Binder design against a gliding motility protein

The target is a gliding motility protein from Desulfobacterales.

Target sequence: MAPEYDDVTFTEYTLGPEQLERIEDILSVDLVRSGVHSVLLIDMAGNIIAKGDNGQCEHDVYSLAALASANFAAVDTMAKIVGEDEFSLLFHKGETESIHFSKVQSEFLLISIFGKEVSLGLLRLKVAEAIEKIKDVWKQ

Starting minibinder sequence: GPIKLTPKQQKRIKRKLRKYLRKKLKKFKKAKAAGDKKEIKWLALMTRIALNRNRDKLYYFAEVVNAFIEYLANEGKLDPKDEKKVFDFL

Modelled complex:
Amino acid sequence: MAPEYDDVTFTEYTLGPEQLERIEDILSVDLVRSGVHSVLLIDMAGNIIAKGDNGQCEHDVYSLAALASANFAAVDTMAKIVGEDEFSLLFHKGETESIHFSKVQSEFLLISIFGKEVSLGLLRLKVAEAIEKIKDVWKQ
Amino acid sequence: GPIKLTPKQQKRIKRKLRKYLRKKLKKFKKAKAAGDKKEIKWLALMTRIALNRNRDKLYYFAEVVNAFIEYLANEGKLDPKDEKKVFDFL
Repeated sequence: MAPEYDDVTFTEYTLGPEQLERIEDILSVDLVRSGVHSVLLIDMAGNIIAKGDNGQCEHDVYSLAALASANFAAVDTMAKIVGEDEFSLLFHKGETESIHFSKVQSEFLLISIFGKEVSLGLLRLKVAEAIEKIKDVWKQ
Repeated sequence: GPIKLTPKQQKRIKRKLRKYLRKKLKKFKKAKAAGDKKEIKWLALMTRIALNRNRDKLYYFAEVVNAFIEYLANEGKLDPKDEKKVFDFL
């Protein structure tokens, strides 16, 4: 049973090296310097496009990216089952660290790991602003 | 689990993979000769993403794929046995 997998296409994103650097700067300046511990921009297959952290994180970002992409797909399906196009907030609160997920366009996720020093409300504002800047870079 | 591919499907995929890797190797050699570290970093990332998106179809070529990704990520430095696998494939 392989008909749907009988060929390959090596499609690449239309990013250049300078656009990638600008995205990394946005993650660093707008999110990490605002108190976010770690931030990842990933595609829906779990590939890390860009990342930033505060230099004190010991997170396994590769495992996290893979799990986050799978988790988002499951949650997206649940949203459709209950009659929603998507959930407006996807957030996991931990005792000391929390994880926030936000869609960037239709193809990417921005994942933010943050602690108690950053409120969810401030985090959501900062993430929204960062996403608009990332979209502007991608339009170039 | 691995996707079972017919010999004809394997041959088609091998041809397309070889063409893609040759193109990326050419761009890498040009960027390395120019000392363009930003281009090298970008090439390694884009190549890894494109290959990873096709991992289930590239099962029969996993050793070459993994070695090539490592080759670009390490700026052309690879264990001689793995480097031989890549260049023999190309």

All structures and binding effects here are computed rather than measured, so however plausible, they remain predictions.

Trial 1 makes p.Leu58Ile in the starting binder, which serves as the parent, the best design so far. Leu58, in helix 2, rests against the target's Phe10. Predicted affinity after the substitution stands below that of the parent. The variant cannot be placed reliably, so its contacts are unknown. Isoleucine branches closer to the backbone and may fit the aromatic ring less well.

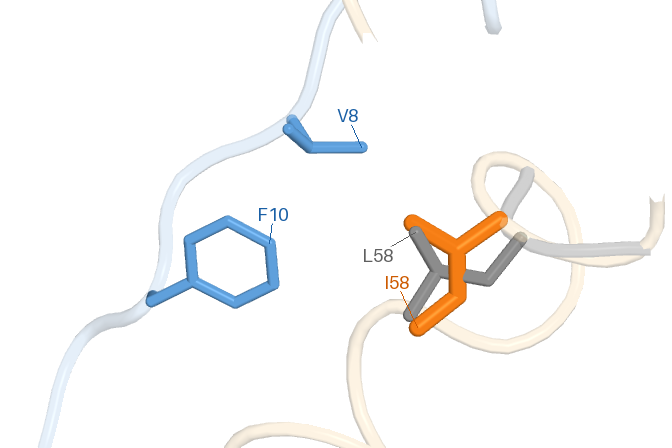
Binder p.Leu58Ile, overlaid on the parent's pose near target Val8 and Phe10, with the old side chain gray, the new one orange and target residues blue. Each close-up shows one of several predicted models, with close polar atoms joined by dashes; the text counts only contacts that most of the models share.

Trial 2 makes p.Lys38Tyr in helix 2, where the lysine forms a salt bridge with the target's Glu21. So, the variant versus the parent: the variant is predicted to bind more weakly. Its placement is uncertain, but tyrosine has no positive charge to offer the glutamate, a likely cost.

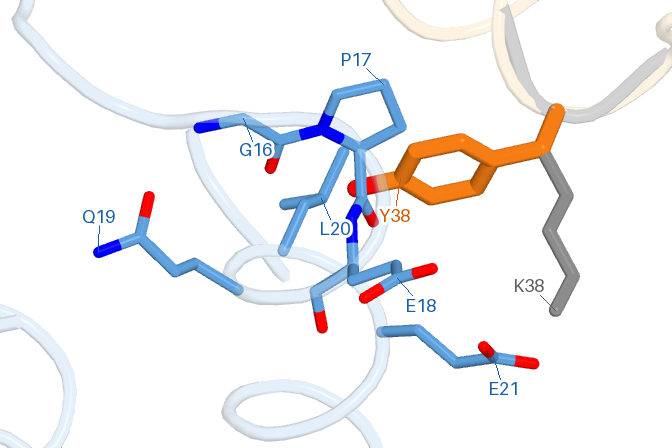
Binder p.Lys38Tyr, overlaid on the parent's pose beside target residues Gly16 through Glu21.

Trial 3 makes p.Ile3Val in the binder's N-terminal loop, where Ile3 touches the target's Tyr5. The binder with p.Ile3Val matches the parent in predicted binding. No dependable pose emerges, though the result suggests that the extra carbon of isoleucine matters little here.

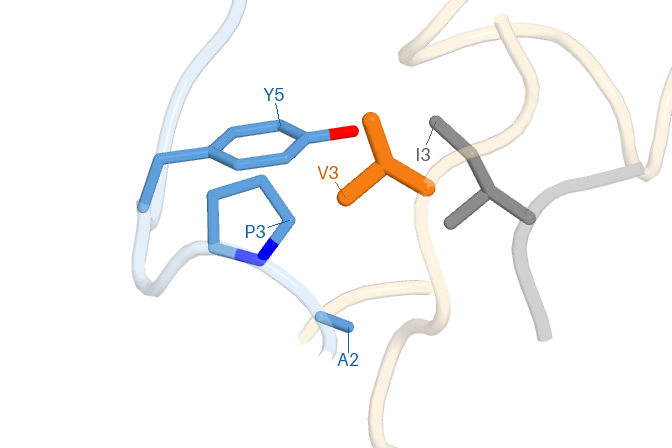
Binder p.Ile3Val with target Ala2, Pro3 and Tyr5.

Trial 4 makes p.Tyr20Asp in helix 1. The tyrosine lies against the target's Phe10 and hydrogen-bonds to its Glu12. The predicted effect on binding is unfavorable. The new contacts are unresolved, but aspartate removes the ring and would bring a negative charge near Glu12, and either could hurt.

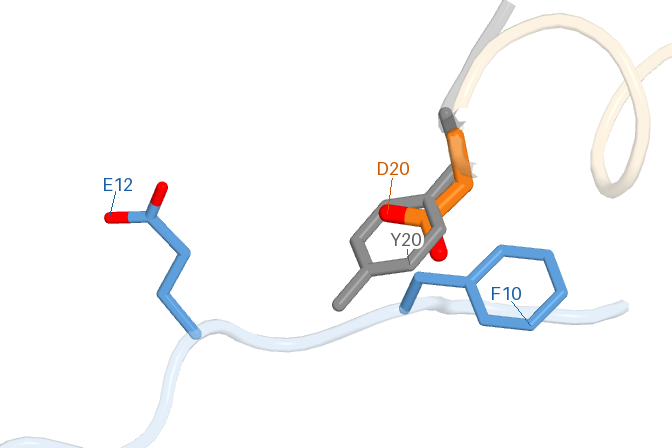
Binder p.Tyr20Asp with target Phe10 and Glu12.

Trial 5 makes p.Asn54His in helix 2. Asn54 sits against the target's Val8 and Phe10 and hydrogen-bonds to the backbone of Thr9 between them. Computed affinity falls below that of the parent. The model settles on no clear arrangement. Histidine's larger ring may be unable to make the same hydrogen bond in the space available.

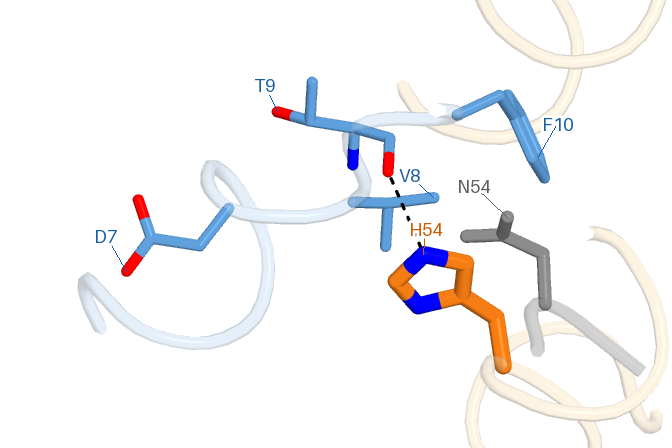
Binder p.Asn54His with target Asp7, Val8, Thr9 and Phe10.

Trial 6 makes p.Lys57Leu, also in helix 2. The lysine runs along the target's Tyr5 and Val8 and hydrogen-bonds to the backbone of its Asp7. Set against the parent, the variant is expected to bind more weakly. Its pose is unreliable. Leucine keeps a nonpolar surface, but probably suffers from lacking a hydrogen-bond donor and a charge suited to this acidic loop.

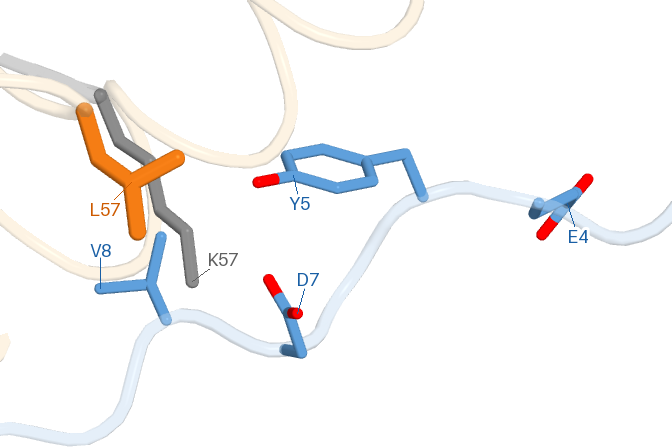
Binder p.Lys57Leu with target Glu4, Tyr5, Asp7 and Val8.

Trial 7 makes p.Lys24Glu in helix 1, where the lysine forms a salt bridge with the target's Glu12. The binder with p.Lys24Glu underperforms the parent in the prediction. No trustworthy contacts are available, but repulsion between the two glutamates is a plausible cause.

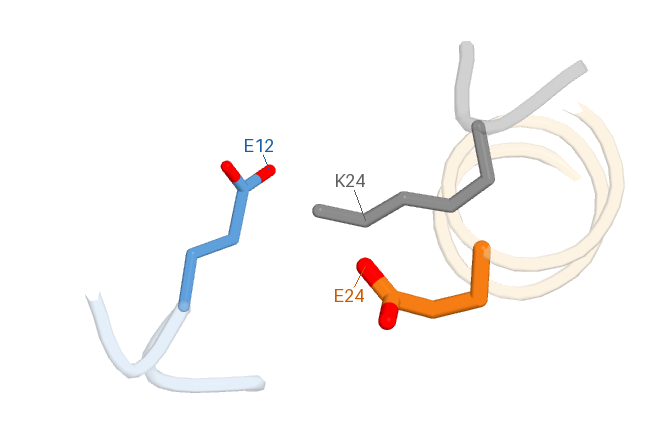
Binder p.Lys24Glu with target Glu12.

Trial 8 makes p.Lys24Gly, replacing the same partner of the target's Glu12. The substitution has essentially no predicted effect on binding. Gly24 makes no lasting contact. Elsewhere, binder Tyr20 loses its hydrogen bond to Glu12 and binder Ala50 leaves target Phe10, while binder Gln9 and Lys38 pick up target Tyr5 and Pro17, respectively. The salt bridge seems dispensable, so glutamate's penalty probably came from the charge it added. The starting design remains the parent.

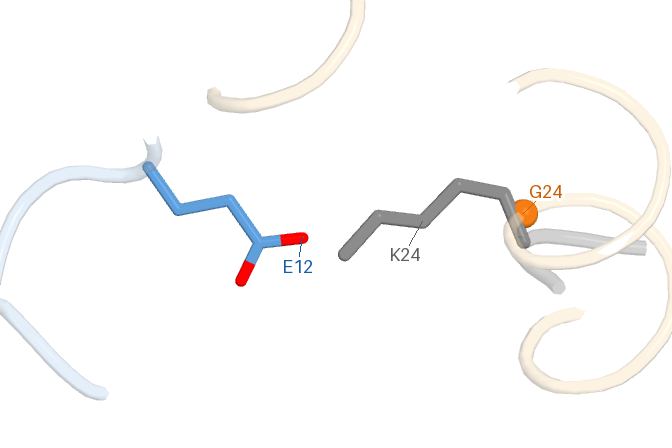
Binder p.Lys24Gly with target Glu12.

Trial 9 makes p.Ala67Leu in helix 3, at a position with no sustained target contact. Modelled affinity stands below that of the parent. The variant's placement is doubtful, and contacts do not explain the loss. A larger side chain might disturb the packing of the binder's own helices.

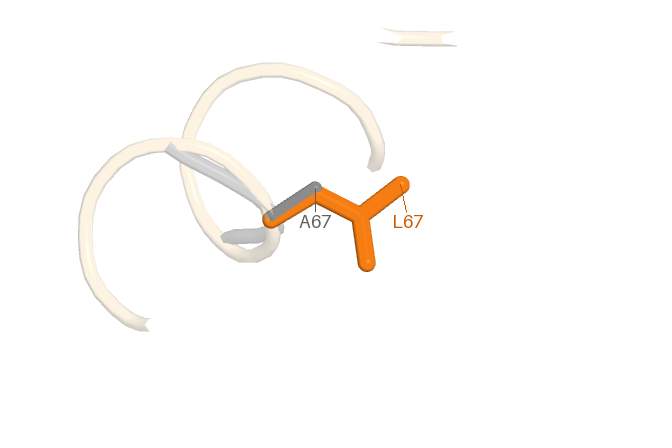
Binder p.Ala67Leu, overlaid on the parent's pose, with no target residue near enough to draw.

Trial 10 makes p.Lys38Arg, at the lysine that pairs with the target's Glu21. So, the variant versus the parent: the variant is predicted to bind more tightly. Arg38 keeps the salt bridge and also leans on the target's Pro17. Unlike tyrosine, arginine preserves the positive charge, and its longer reach and flat guanidinium group probably cover this end of the target's helix better. This variant becomes the parent.

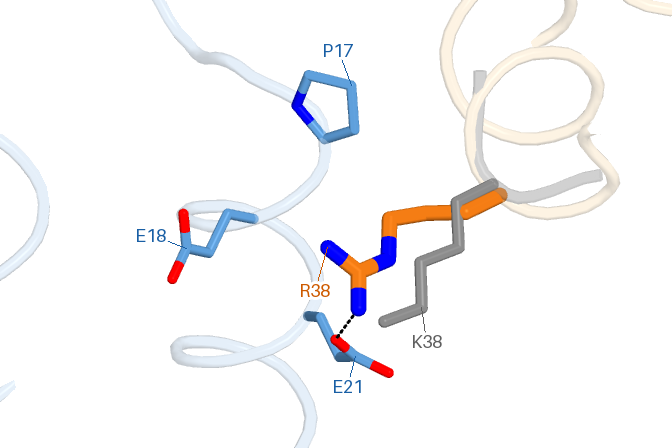
Binder p.Lys38Arg with target Pro17, Glu18 and Glu21.

Trial 11 makes p.Ile49Asn in helix 2. In the parent, binder Ile49 nestles against the target's Tyr13 and Asn47. The binder with p.Ile49Asn is predicted to underperform the parent by a wide margin. It has no credible pose. In this setting, asparagine may give up nonpolar contact without finding hydrogen bonds to compensate.

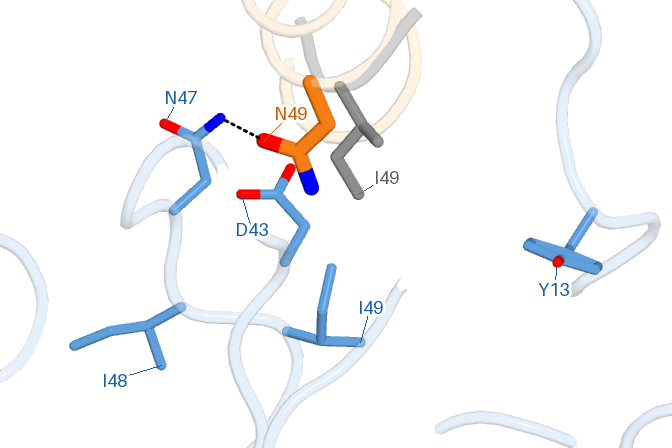
Binder p.Ile49Asn with target Tyr13, Asp43, Asn47, Ile48 and Ile49.

Trial 12 makes p.Lys24Phe, where the parent still has its salt bridge to the target's Glu12. The computed effect is strongly unfavorable. The variant's contacts cannot be determined. Since glycine was tolerated in the earlier parent, the bulky nonpolar ring is a likelier cause than the missing charge.

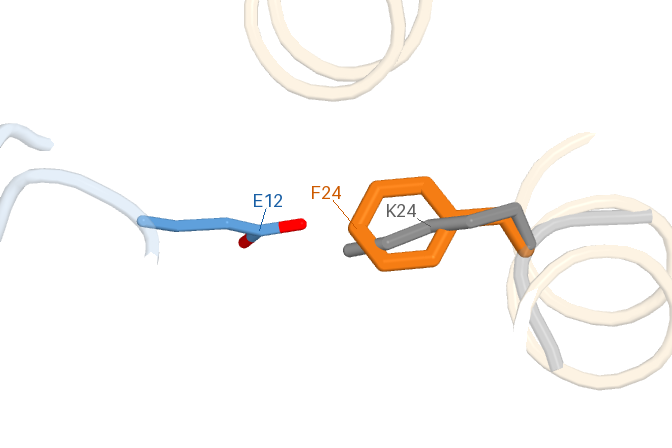
Binder p.Lys24Phe, overlaid on the parent's pose near target Glu12.

Trial 13 makes p.Leu45Val in helix 2, where the parent's leucine touches the target's Leu20. Predicted affinity stands above that of the parent. Val45 touches both Leu20 and Ile49 of the target, and the binder's own Ile49, one turn along, now reaches target Ile49 too. The shorter side chain may let the helix settle closer to this hydrophobic patch. The new parent carries p.Lys38Arg and p.Leu45Val.

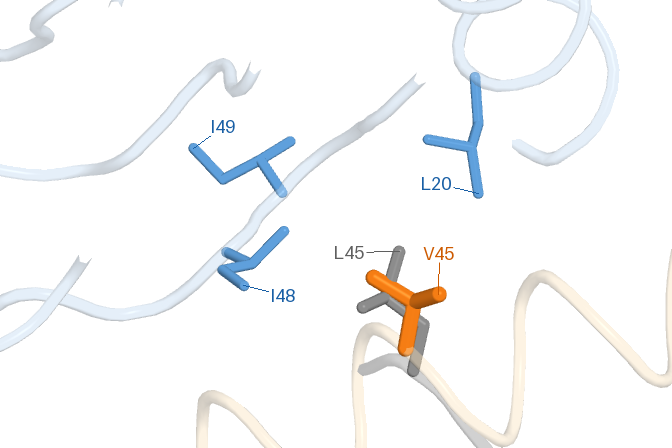
Binder p.Leu45Val with target Leu20, Ile48 and Ile49.

Trial 14 makes p.Ile49Asn in this parent, whose Ile49 contacts the target's Tyr13, Asn47 and Ile49. Compared with the parent, the variant is predicted to bind more tightly. Asn49 stays against target Tyr13 and Asn47, and hydrogen-bonds to Tyr13 and the backbone of target Ile48. Binder Arg53 gains a salt bridge with target Asp43, while binder Ile13 loses target Asp6, and binder Trp42 and Met46 no longer rest on target Leu15.

The same substitution was strongly disfavored in trial 11, and the two backgrounds differ only at binder position 45. Valine there may let the short asparagine come near enough to make its hydrogen bonds. The variant becomes the parent.

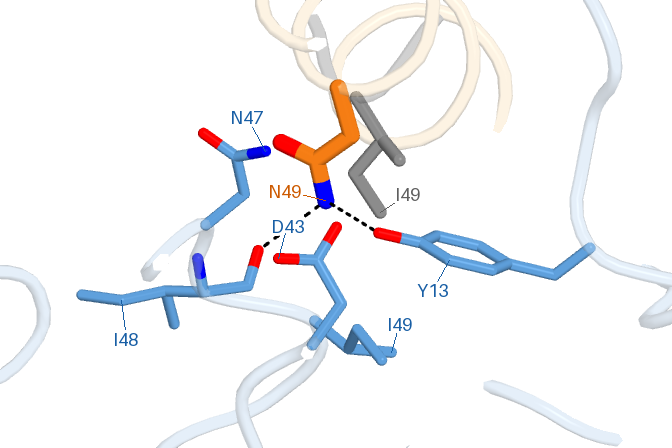
Binder p.Ile49Asn in the Val45 background, with target Tyr13, Asp43, Asn47, Ile48 and Ile49.

Trial 15 makes p.Glu75Gly in a binder loop, where the glutamate has no persistent contact with the target. The binder with p.Glu75Gly falls short of the parent in predicted binding. Gly75 makes no steady contact either, and binder Ile13 regains target Asp6 while binder Trp42 and Met46 return to target Leu15. These gains do not explain the result. Glycine may make the loop too flexible.

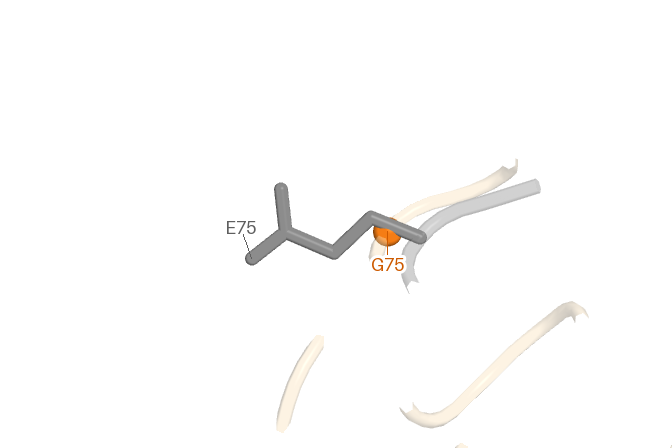
Binder p.Glu75Gly, with no target residue near enough to draw.

Trial 16 makes p.Glu39Lys in helix 2, where the glutamate only grazes the target's Pro17. The predicted effect on binding is about neutral. Lys39 likewise just brushes Pro17, and binder Ile13 picks up target Asp6. The position seems too peripheral for its charge to matter, and the parent is kept.

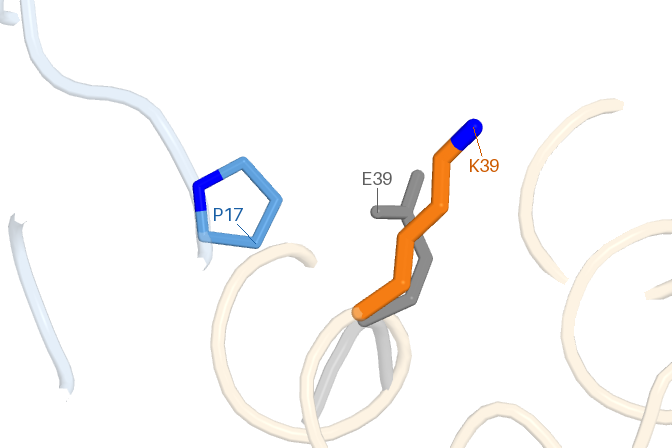
Binder p.Glu39Lys with target Pro17.

The best design overall is the trial 14 variant, carrying p.Lys38Arg, p.Leu45Val and p.Ile49Asn. It is predicted to bind far better than the starting design, and its interface is modelled with confidence.

Final sequence: GPIKLTPKQQKRIKRKLRKYLRKKLKKFKKAKAAGDKREIKWLAVMTRNALNRNRDKLYYFAEVVNAFIEYLANEGKLDPKDEKKVFDFL

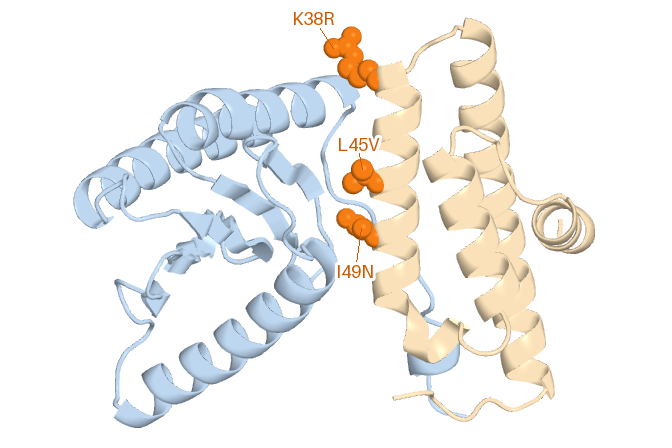
The final complex, with the target pale blue, the binder pale orange and the side chains that differ from the start as orange spheres.

The predictions favor a binder whose helix 2 carries most of the interface, supported by helix 1. At the target's acidic helix, they favor positive side chains: in the final model binder Arg38 pairs with target Glu18 and Glu21, and binder Lys41 with target Glu24. Binder Trp42 covers target Gly16, Pro17 and Leu20. The patch at target Leu20 and Ile49 suits a compact hydrophobic residue, valine, at binder position 45. With that valine in place, a small amide is favored at binder position 49, joining binder Arg48, Asn52 and Arg53 in a polar network with target Tyr13, Asp43, Asn47 and the backbone of Ile48.

Along the target's N-terminal loop, the predictions favor keeping binder Tyr20 and Leu58 around target Phe10, Asn54 for its hydrogen bond to the target's Thr9 backbone, and Lys57 beside target Val8. They disfavor acidic residues facing target Glu12, a bulky ring at binder position 24, tyrosine at 38, and asparagine at 49 while leucine occupies 45. Away from the interface, they also disfavor leucine at binder position 67 and glycine at 75.